The target was an ImmA/IrrE family metallo-endopeptidase from Helcococcus.

Target sequence: MKWIDEILVGLVESVSNNVYEILNELNIYYFAVDPDNSVLKGNLAVYNRIGGFECIYYSNDIVNKEYVLAHEIGHAVLHTEESEIFYNPLLNKSKMEREADYFATKLLYNDYKIEDGIETTQQLANKLGIKEDFIKFIIEK

Starting minibinder: MSAKEAEREKLQEDLIKRLEYLKENWEILENLEEDSEEYKETIEKIEELMEQIKVIYDQIKKYEQ

In silico complex, binder last:
Amino acid sequence: MKWIDEILVGLVESVSNNVYEILNELNIYYFAVDPDNSVLKGNLAVYNRIGGFECIYYSNDIVNKEYVLAHEIGHAVLHTEESEIFYNPLLNKSKMEREADYFATKLLYNDYKIEDGIETTQQLANKLGIKEDFIKFIIEK
Amino acid sequence: MSAKEAEREKLQEDLIKRLEYLKENWEILENLEEDSEEYKETIEKIEELMEQIKVIYDQIKKYEQ
Repeated sequence: MKWIDEILVGLVESVSNNVYEILNELNIYYFAVDPDNSVLKGNLAVYNRIGGFECIYYSNDIVNKEYVLAHEIGHAVLHTEESEIFYNPLLNKSKMEREADYFATKLLYNDYKIEDGIETTQQLANKLGIKEDFIKFIIEK
Repeated sequence: MSAKEAEREKLQEDLIKRLEYLKENWEILENLEEDSEEYKETIEKIEELMEQIKVIYDQIKKYEQ
């Protein structure tokens, strides 16, 4: 996904690879809500764009918060025509969701050095707390 | 639930409600002529809502920090 790589390079060079620094620089509001809050509609997170205003609601019981926030930043910078995008890693395999997962994985783990004793993509995925399918994004450069 | 947790949840619900109002007013704006008095009034409401949203959000972030 070469066009996403160019956006990632520009973002990291101009801001950082830290999700909290990126959210603050882009003026994207984000806050946790209870998992049963109706704004989530049963999903883990939602990205909203309301005119020029951007916000993220996320479930307060998520395990990998930085990954979820990185995924939502992906929607903010990649999918500028969309006003509301729900995130559920168990259900979604859409093109937009796959693009946001590519963005998040590369943002957070592009420079990860594989440790001794990690020999399979599943072991690496378990270590990073991401789906095995996404490991190809950081080993197939 | 502690009094601090209850206050944070109240702030979250207040913020969510204002964001819903912001969305409604943005939709109204999109259907108005830019020259109309109603367009000007809707812009002023949106600006007021955005100010309220920032205040509530800053309070929420203090509880998270």

All structures and binding effects described here came from computation, not experiment.

The first step was Gln12Val/Leu19Phe, in the binder's first helix. Gln12 had hydrogen-bonded to the backbone of target Ala32, and Leu19 had rested against target Phe31, Phe53 and Tyr57. The predicted binding call was essentially no change, so the starting sequence remained the working design. Val12 met target Phe31 and Phe19 reached target Tyr29, Ile50 and Cys55, while binder Arg8 took over the backbone bond, perhaps evening out the trade.

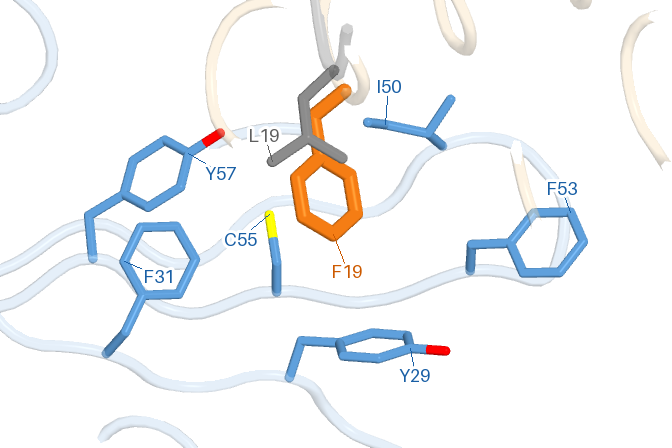
Leu19Phe beside target Tyr29, Phe31, Ile50 and Cys55, with the old side chain gray, the new one orange and target residues blue. The close-ups each come from a single predicted structure, whose polar contacts are dashed; the discussion ignores those that don't recur across predictions.

Next came Glu9Arg/Glu13Asn/Lys54Leu/Ile60Phe. Glu9 had sat near the like charge of target Asp34, and the others had grazed target Asn37, Tyr29 and Phe31, respectively. The set impaired predicted binding and was dropped. Binder Arg9 and Arg8 both formed salt bridges to Asp34, and Leu54 and Phe60 added packing, but binder Ile53 lost target Tyr29. These mostly favorable contacts did not explain the result.

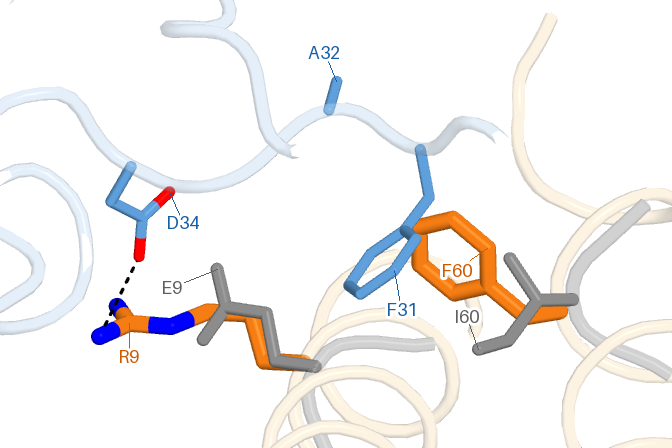
Glu9Arg/Ile60Phe with target Phe31, Ala32 and Asp34.

Glu9Gln/Leu19Lys/Lys23Arg/Glu64Asp revisited positions 9 and 19, along with Lys23, which lay against target Ile50, and the peripheral Glu64. Carrying these, the binder was predicted to bind far worse than the working design. It could not be placed reliably, possibly because Lys19 put a charge among the target's aromatic rings.

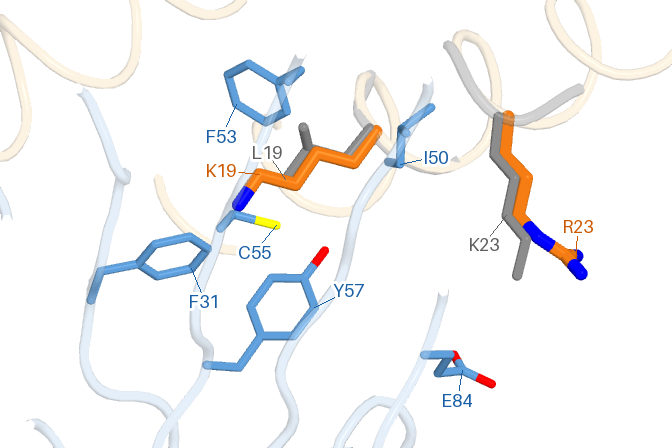
Leu19Lys/Lys23Arg laid onto the earlier pose, near target Phe31, Ile50, Phe53 and Glu84.

Gln12Arg/Lys23Glu/Glu33Asp/Ile60Leu replaced the partners of target Ala32 and Ile50, a loop residue with no steady contact, and a loose neighbor of target Phe31. The computed call was a large loss. No dependable complex emerged to show which replacement was responsible.

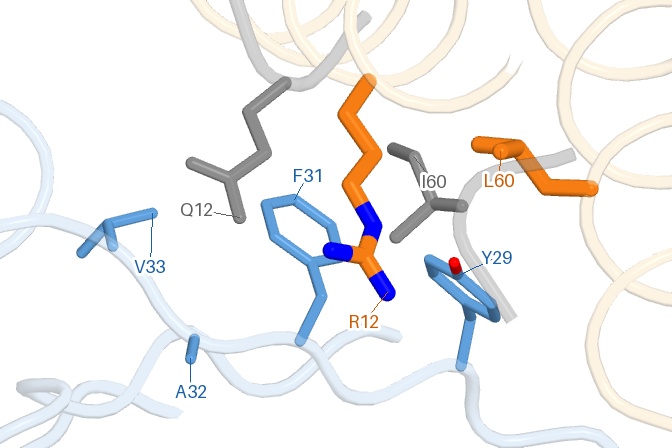
Gln12Arg/Ile60Leu with target Tyr29, Phe31, Ala32 and Val33.

In the second helix, Tyr57Val/Lys61Trp changed two residues that had each leaned on target Tyr30 and hydrogen-bonded to its backbone, with binder Tyr57 also touching target Tyr29. The pair sharply impaired modelled binding. The binder's position became uncertain, suggesting that one or both original residues anchored this helix to the target strand.

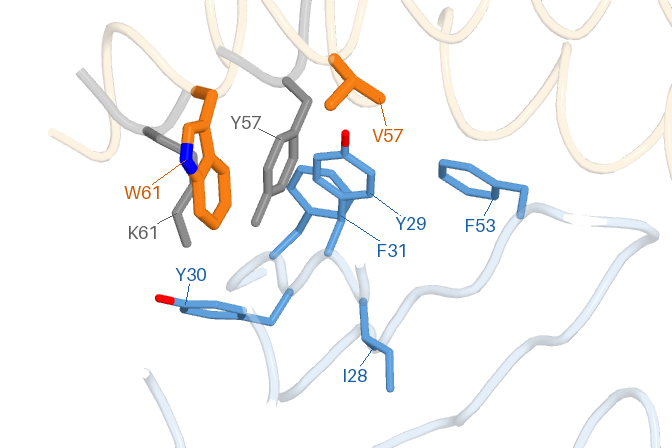
Tyr57Val/Lys61Trp with target Tyr29, Tyr30 and Phe31.

Glu9Thr/Ile53Ser changed the acid near target Asp34 and the isoleucine resting on target Tyr29 and Phe53. With this pair, the binder was predicted to bind worse. Thr9 made no lasting contact, Ser53 only brushed Tyr29, and packing shifted elsewhere. A small polar serine likely covered the rings too poorly for any relief of charge repulsion to compensate.

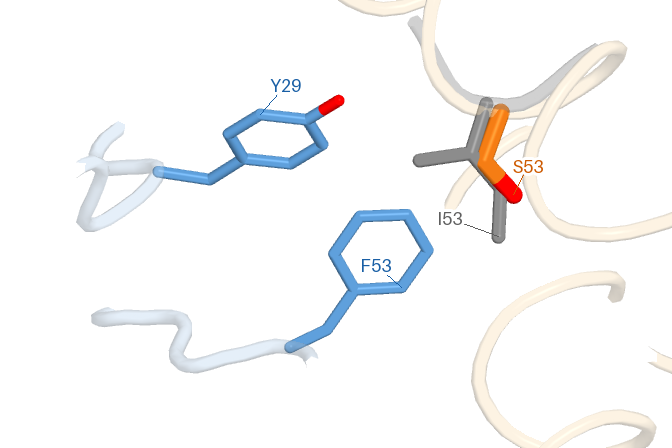
Ile53Ser with target Tyr29 and Phe53.

Lys23His/Tyr57Asp/Lys61Leu/Glu64Tyr altered both partners of target Tyr30, plus the lysine on target Ile50 and the outlying Glu64. The predicted call was a severe loss, with no clear docking position. A short, charged aspartate was probably a poor substitute for a ring lying against other rings.

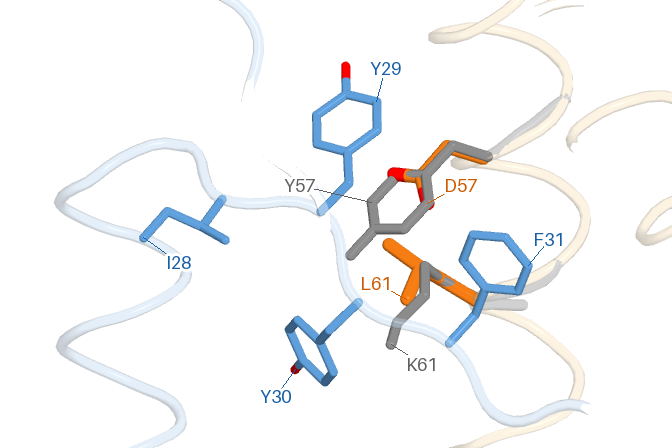
Tyr57Asp/Lys61Leu laid onto the earlier pose, near target Tyr29, Tyr30 and Phe31.

The next step, Lys23Glu/Ile53Leu/Lys54Asn/Glu64Asp, replaced partners of target Ile50, Tyr29 and Phe53, along with two fringe residues. It greatly weakened computed binding and left the complex uncertain. Glu23 may have been repelled by nearby target Glu84, although that replacement was never tried alone.

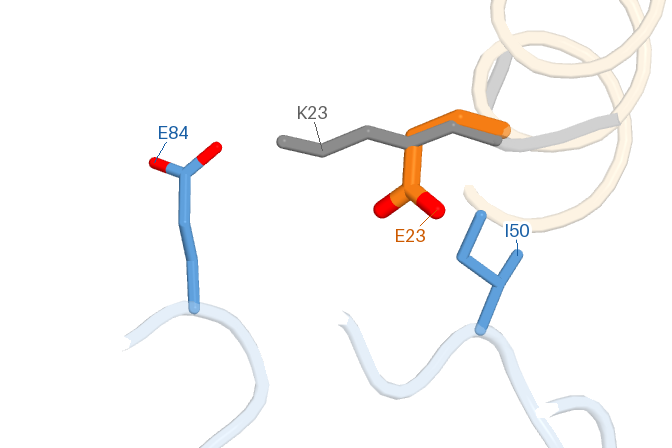
Lys23Glu laid onto the earlier pose, near target Ile50 and Glu84.

Leu15Met/Lys23Tyr/Tyr57Lys/Glu64Val changed the leucine against target Phe31, the lysine against Ile50, the tyrosine against Tyr29 and Tyr30, and the binder's outlying Glu64. Carrying them, the binder was expected to bind much more weakly. No trustworthy contacts were available, but losing the ring at position 57 was again a plausible cause.

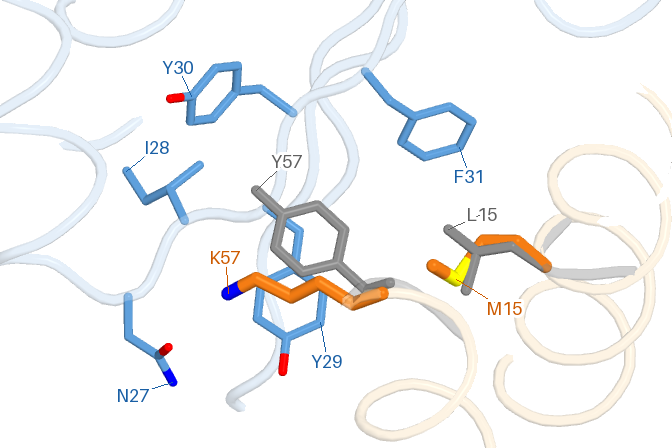
Leu15Met/Tyr57Lys laid onto the earlier pose, near target Tyr29, Tyr30 and Phe31.

Ile53Met/Tyr57Phe replaced two residues that shared target Tyr29. The modelled call was a large loss. Met53 kept only target Phe53, and binder Leu19 slipped off target Phe31 and Phe53. Phe57 lay against target Tyr29, Tyr30 and Phe31 but made no backbone hydrogen bond. That suggested the tyrosine hydroxyl mattered, though Met53 may have contributed.

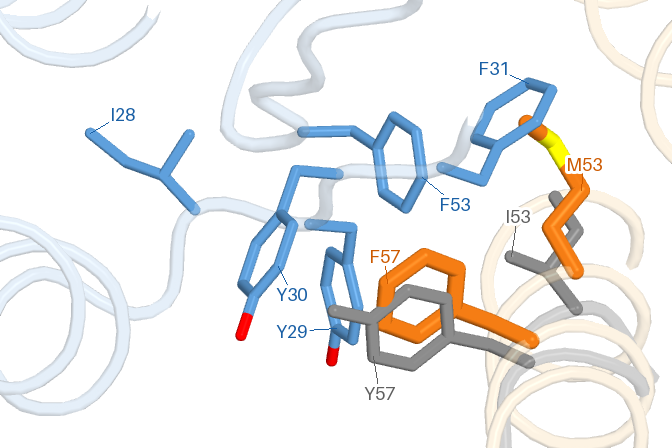
Ile53Met/Tyr57Phe with target Tyr29, Tyr30, Phe31 and Phe53.

Gln12Leu/Tyr57Met changed residues bonded to the target backbone at Ala32 and Tyr30. The pair strongly impaired predicted binding. Leu12 touched target Phe31 and Met57 touched target Tyr29 and Phe53, but neither kept its hydrogen bond. Since binder Arg8 picked up Ala32, as in the first step, position 57 seemed the likelier cause.

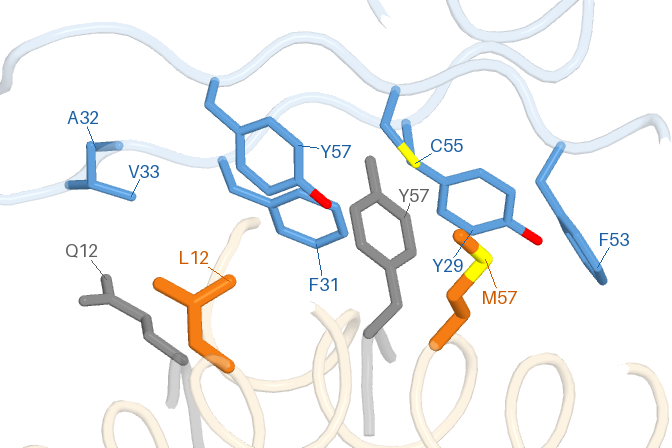
Gln12Leu/Tyr57Met with target Tyr29, Phe31, Ala32 and Phe53.

Leu15Asn/Lys23Trp replaced partners of target Phe31 and Ile50. With both, the binder fell far below the working design in computed binding. Asn15 still touched Phe31, and Trp23 spread over target Asn48, Ile50, Ser83 and Glu84, hydrogen-bonding to Asn48. However, binder Ile16 and Leu19 both left Phe31, so gains at the edge may have cost central packing.

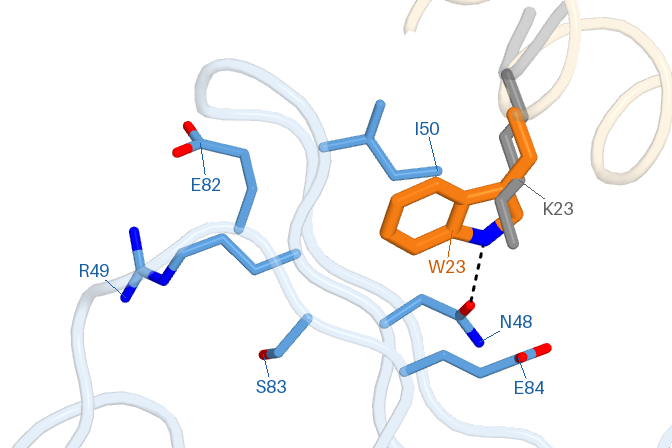
Lys23Trp with target Asn48, Ile50, Ser83 and Glu84.

Arg8Leu/Met50Lys changed one residue in each helix, neither in regular contact with the target. The predicted call was a gain, and this became the working design. Leu8 stayed clear of the target and Lys50 only grazed target Gly51. Binder Gln12 added packing on target Phe31 and Val33, Leu19 traded target Phe31 for Cys55, and Glu9 no longer sat close to target Asp34. The benefit was probably indirect and could not be assigned to either replacement.

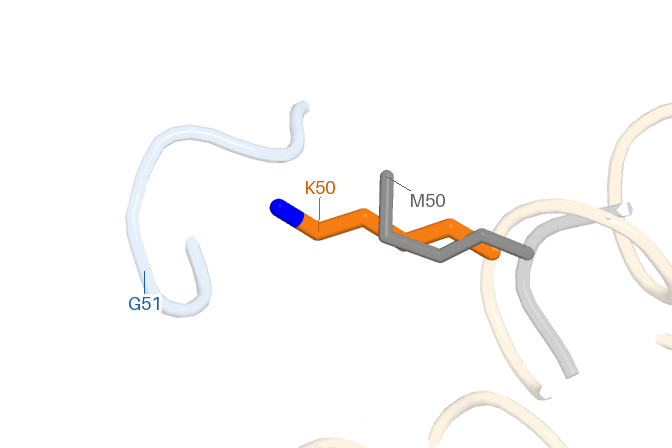
Met50Lys with target Gly51.

On that background came Glu9Lys/Gln12Thr/Ile53Phe/Lys61Arg. Glu9 now had no steady partner, Gln12 contacted target residues 31 to 33, Ile53 lay on target Tyr29 and Phe53, and Lys61 held target Tyr30. The set improved modelled binding, and all four were kept. Lys9 formed a salt bridge with target Asp34, binder Phe53 added target Phe31 to that position's partners, Arg61 hydrogen-bonded to Tyr30, and Thr12 made only light contact. Binder Lys23 also gained a hydrogen bond to target Asn48 and a salt bridge to Glu84. Matched charges and broader aromatic packing likely outweighed the lost Ala32 bond.

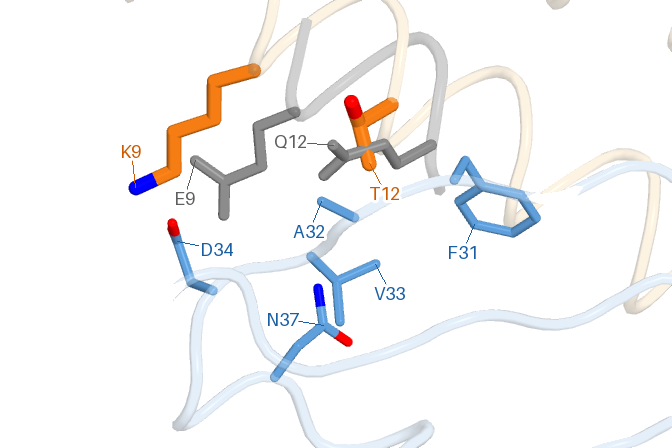
Glu9Lys/Gln12Thr with target Phe31, Ala32, Val33 and Asp34.

Lys17Glu/Ile43Leu changed two helical residues with no consistent target contact. Carrying them, the binder was about unchanged in predicted binding, and they were not kept. Neither new side chain engaged the target, which presumably explained the result.

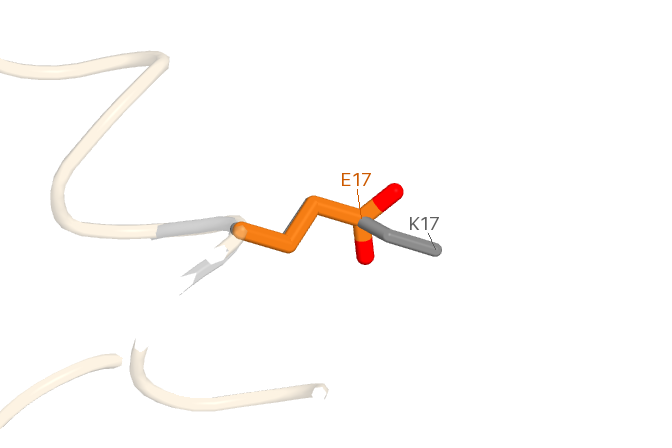
Lys17Glu, with no target residue close enough to draw.

Leu15Arg/Lys23Arg replaced the leucine on target Phe31 and the lysine now engaging target Asn48, Ile50 and Glu84. The computed call was a large loss, and the binder found no reliable placement. A charge against Phe31 was a plausible cause, though arginine may also have fitted position 23 poorly.

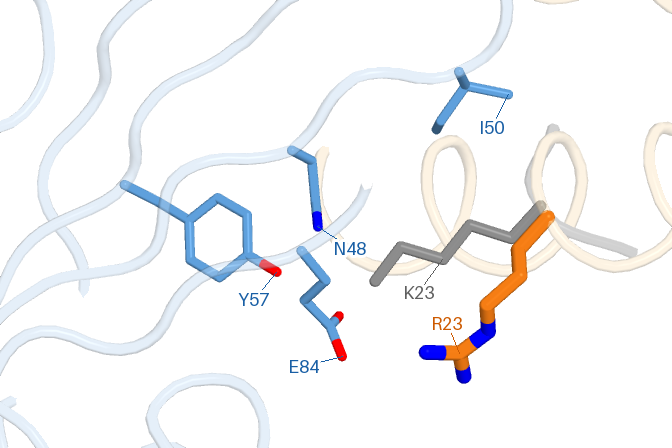
Lys23Arg laid onto the earlier pose, near target Asn48, Ile50 and Glu84.

Ile16Phe/Leu19Gln/Lys23Pro/Tyr57Phe changed that same lysine, plus the residues on target Phe31 and Val39, on target Cys55 and Tyr57, and on target Tyr29 and Tyr30. It severely impaired expected binding. The complex was too uncertain to interpret, but proline could have distorted the first helix, and glutamine put a polar group in a hydrophobic site.

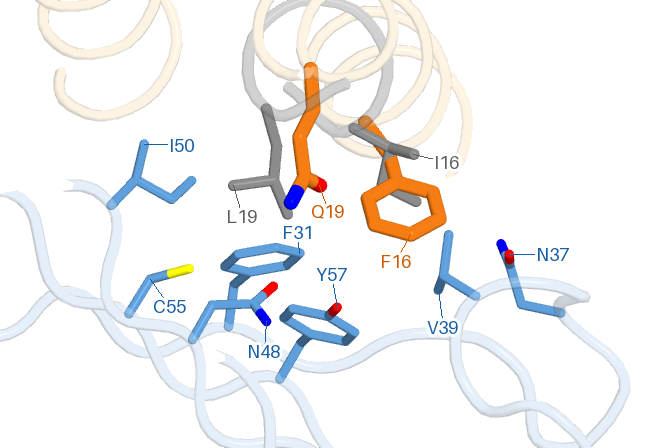
Ile16Phe/Leu19Gln laid onto the earlier pose, near target Phe31, Val39, Cys55 and Tyr57.

Lys9Arg/Leu15Tyr/Glu20Lys/Leu22Ile replaced residues that had, respectively, paired with target Asp34, covered Phe31, grazed Val39 and leaned on the target's Phe53. With these, the binder was predicted to bind far worse. No convincing arrangement emerged, leaving the cause open, though the larger Tyr15 may have crowded Phe31.

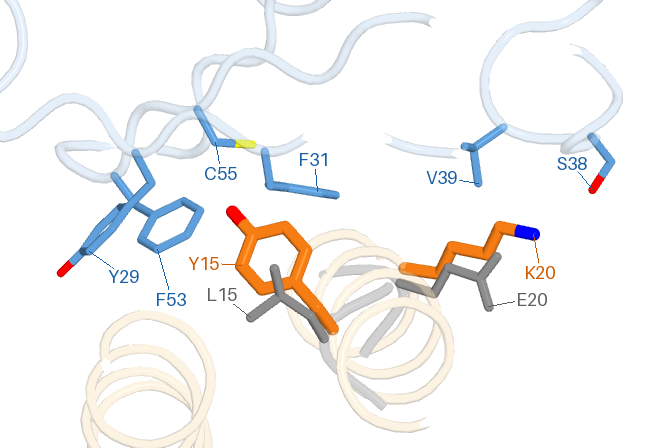
Leu15Tyr/Glu20Lys laid onto the earlier pose, near target Tyr29, Phe31 and Val39.

The best design overall carried Arg8Leu/Glu9Lys/Gln12Thr/Met50Lys/Ile53Phe/Lys61Arg. It had a confidently modelled interface and was predicted to bind better than the start.

Final sequence: MSAKEAELKKLTEDLIKRLEYLKENWEILENLEEDSEEYKETIEKIEELKEQFKVIYDQIRKYEQ

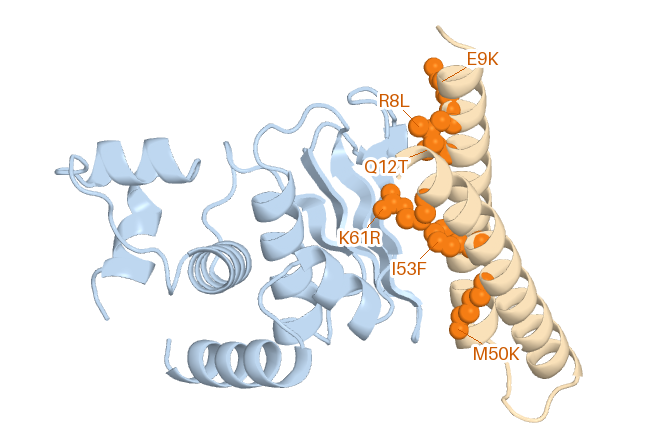
The final complex, with the target pale blue, the binder pale orange and side chains that differ from the start as orange spheres.

The predictions favored a hydrophobic center, with binder Leu15, Ile16, Leu19, Leu22 and Phe53 covering the target's patch of Tyr29, Phe31, Val39, Phe53, Cys55 and Tyr57, and binder Trp26 resting on target Ile50 and Gly51. They favored tyrosine at binder position 57, which offered both a ring and a hydrogen bond to the backbone of target Tyr30, with a long basic residue beside it at 61. At the rim, lysines at 9 and 23 matched target Asp34 and Glu84, although a positive charge at 9 did not guarantee a gain. Position 12 tolerated valine or threonine.

The predictions disfavored sets that put polar or charged residues at binder positions 15, 19 or 53, and every set that replaced binder Leu15, Lys23 or Tyr57, even conservatively. Because replacements always came in groups, these preferences for single positions remained inferences.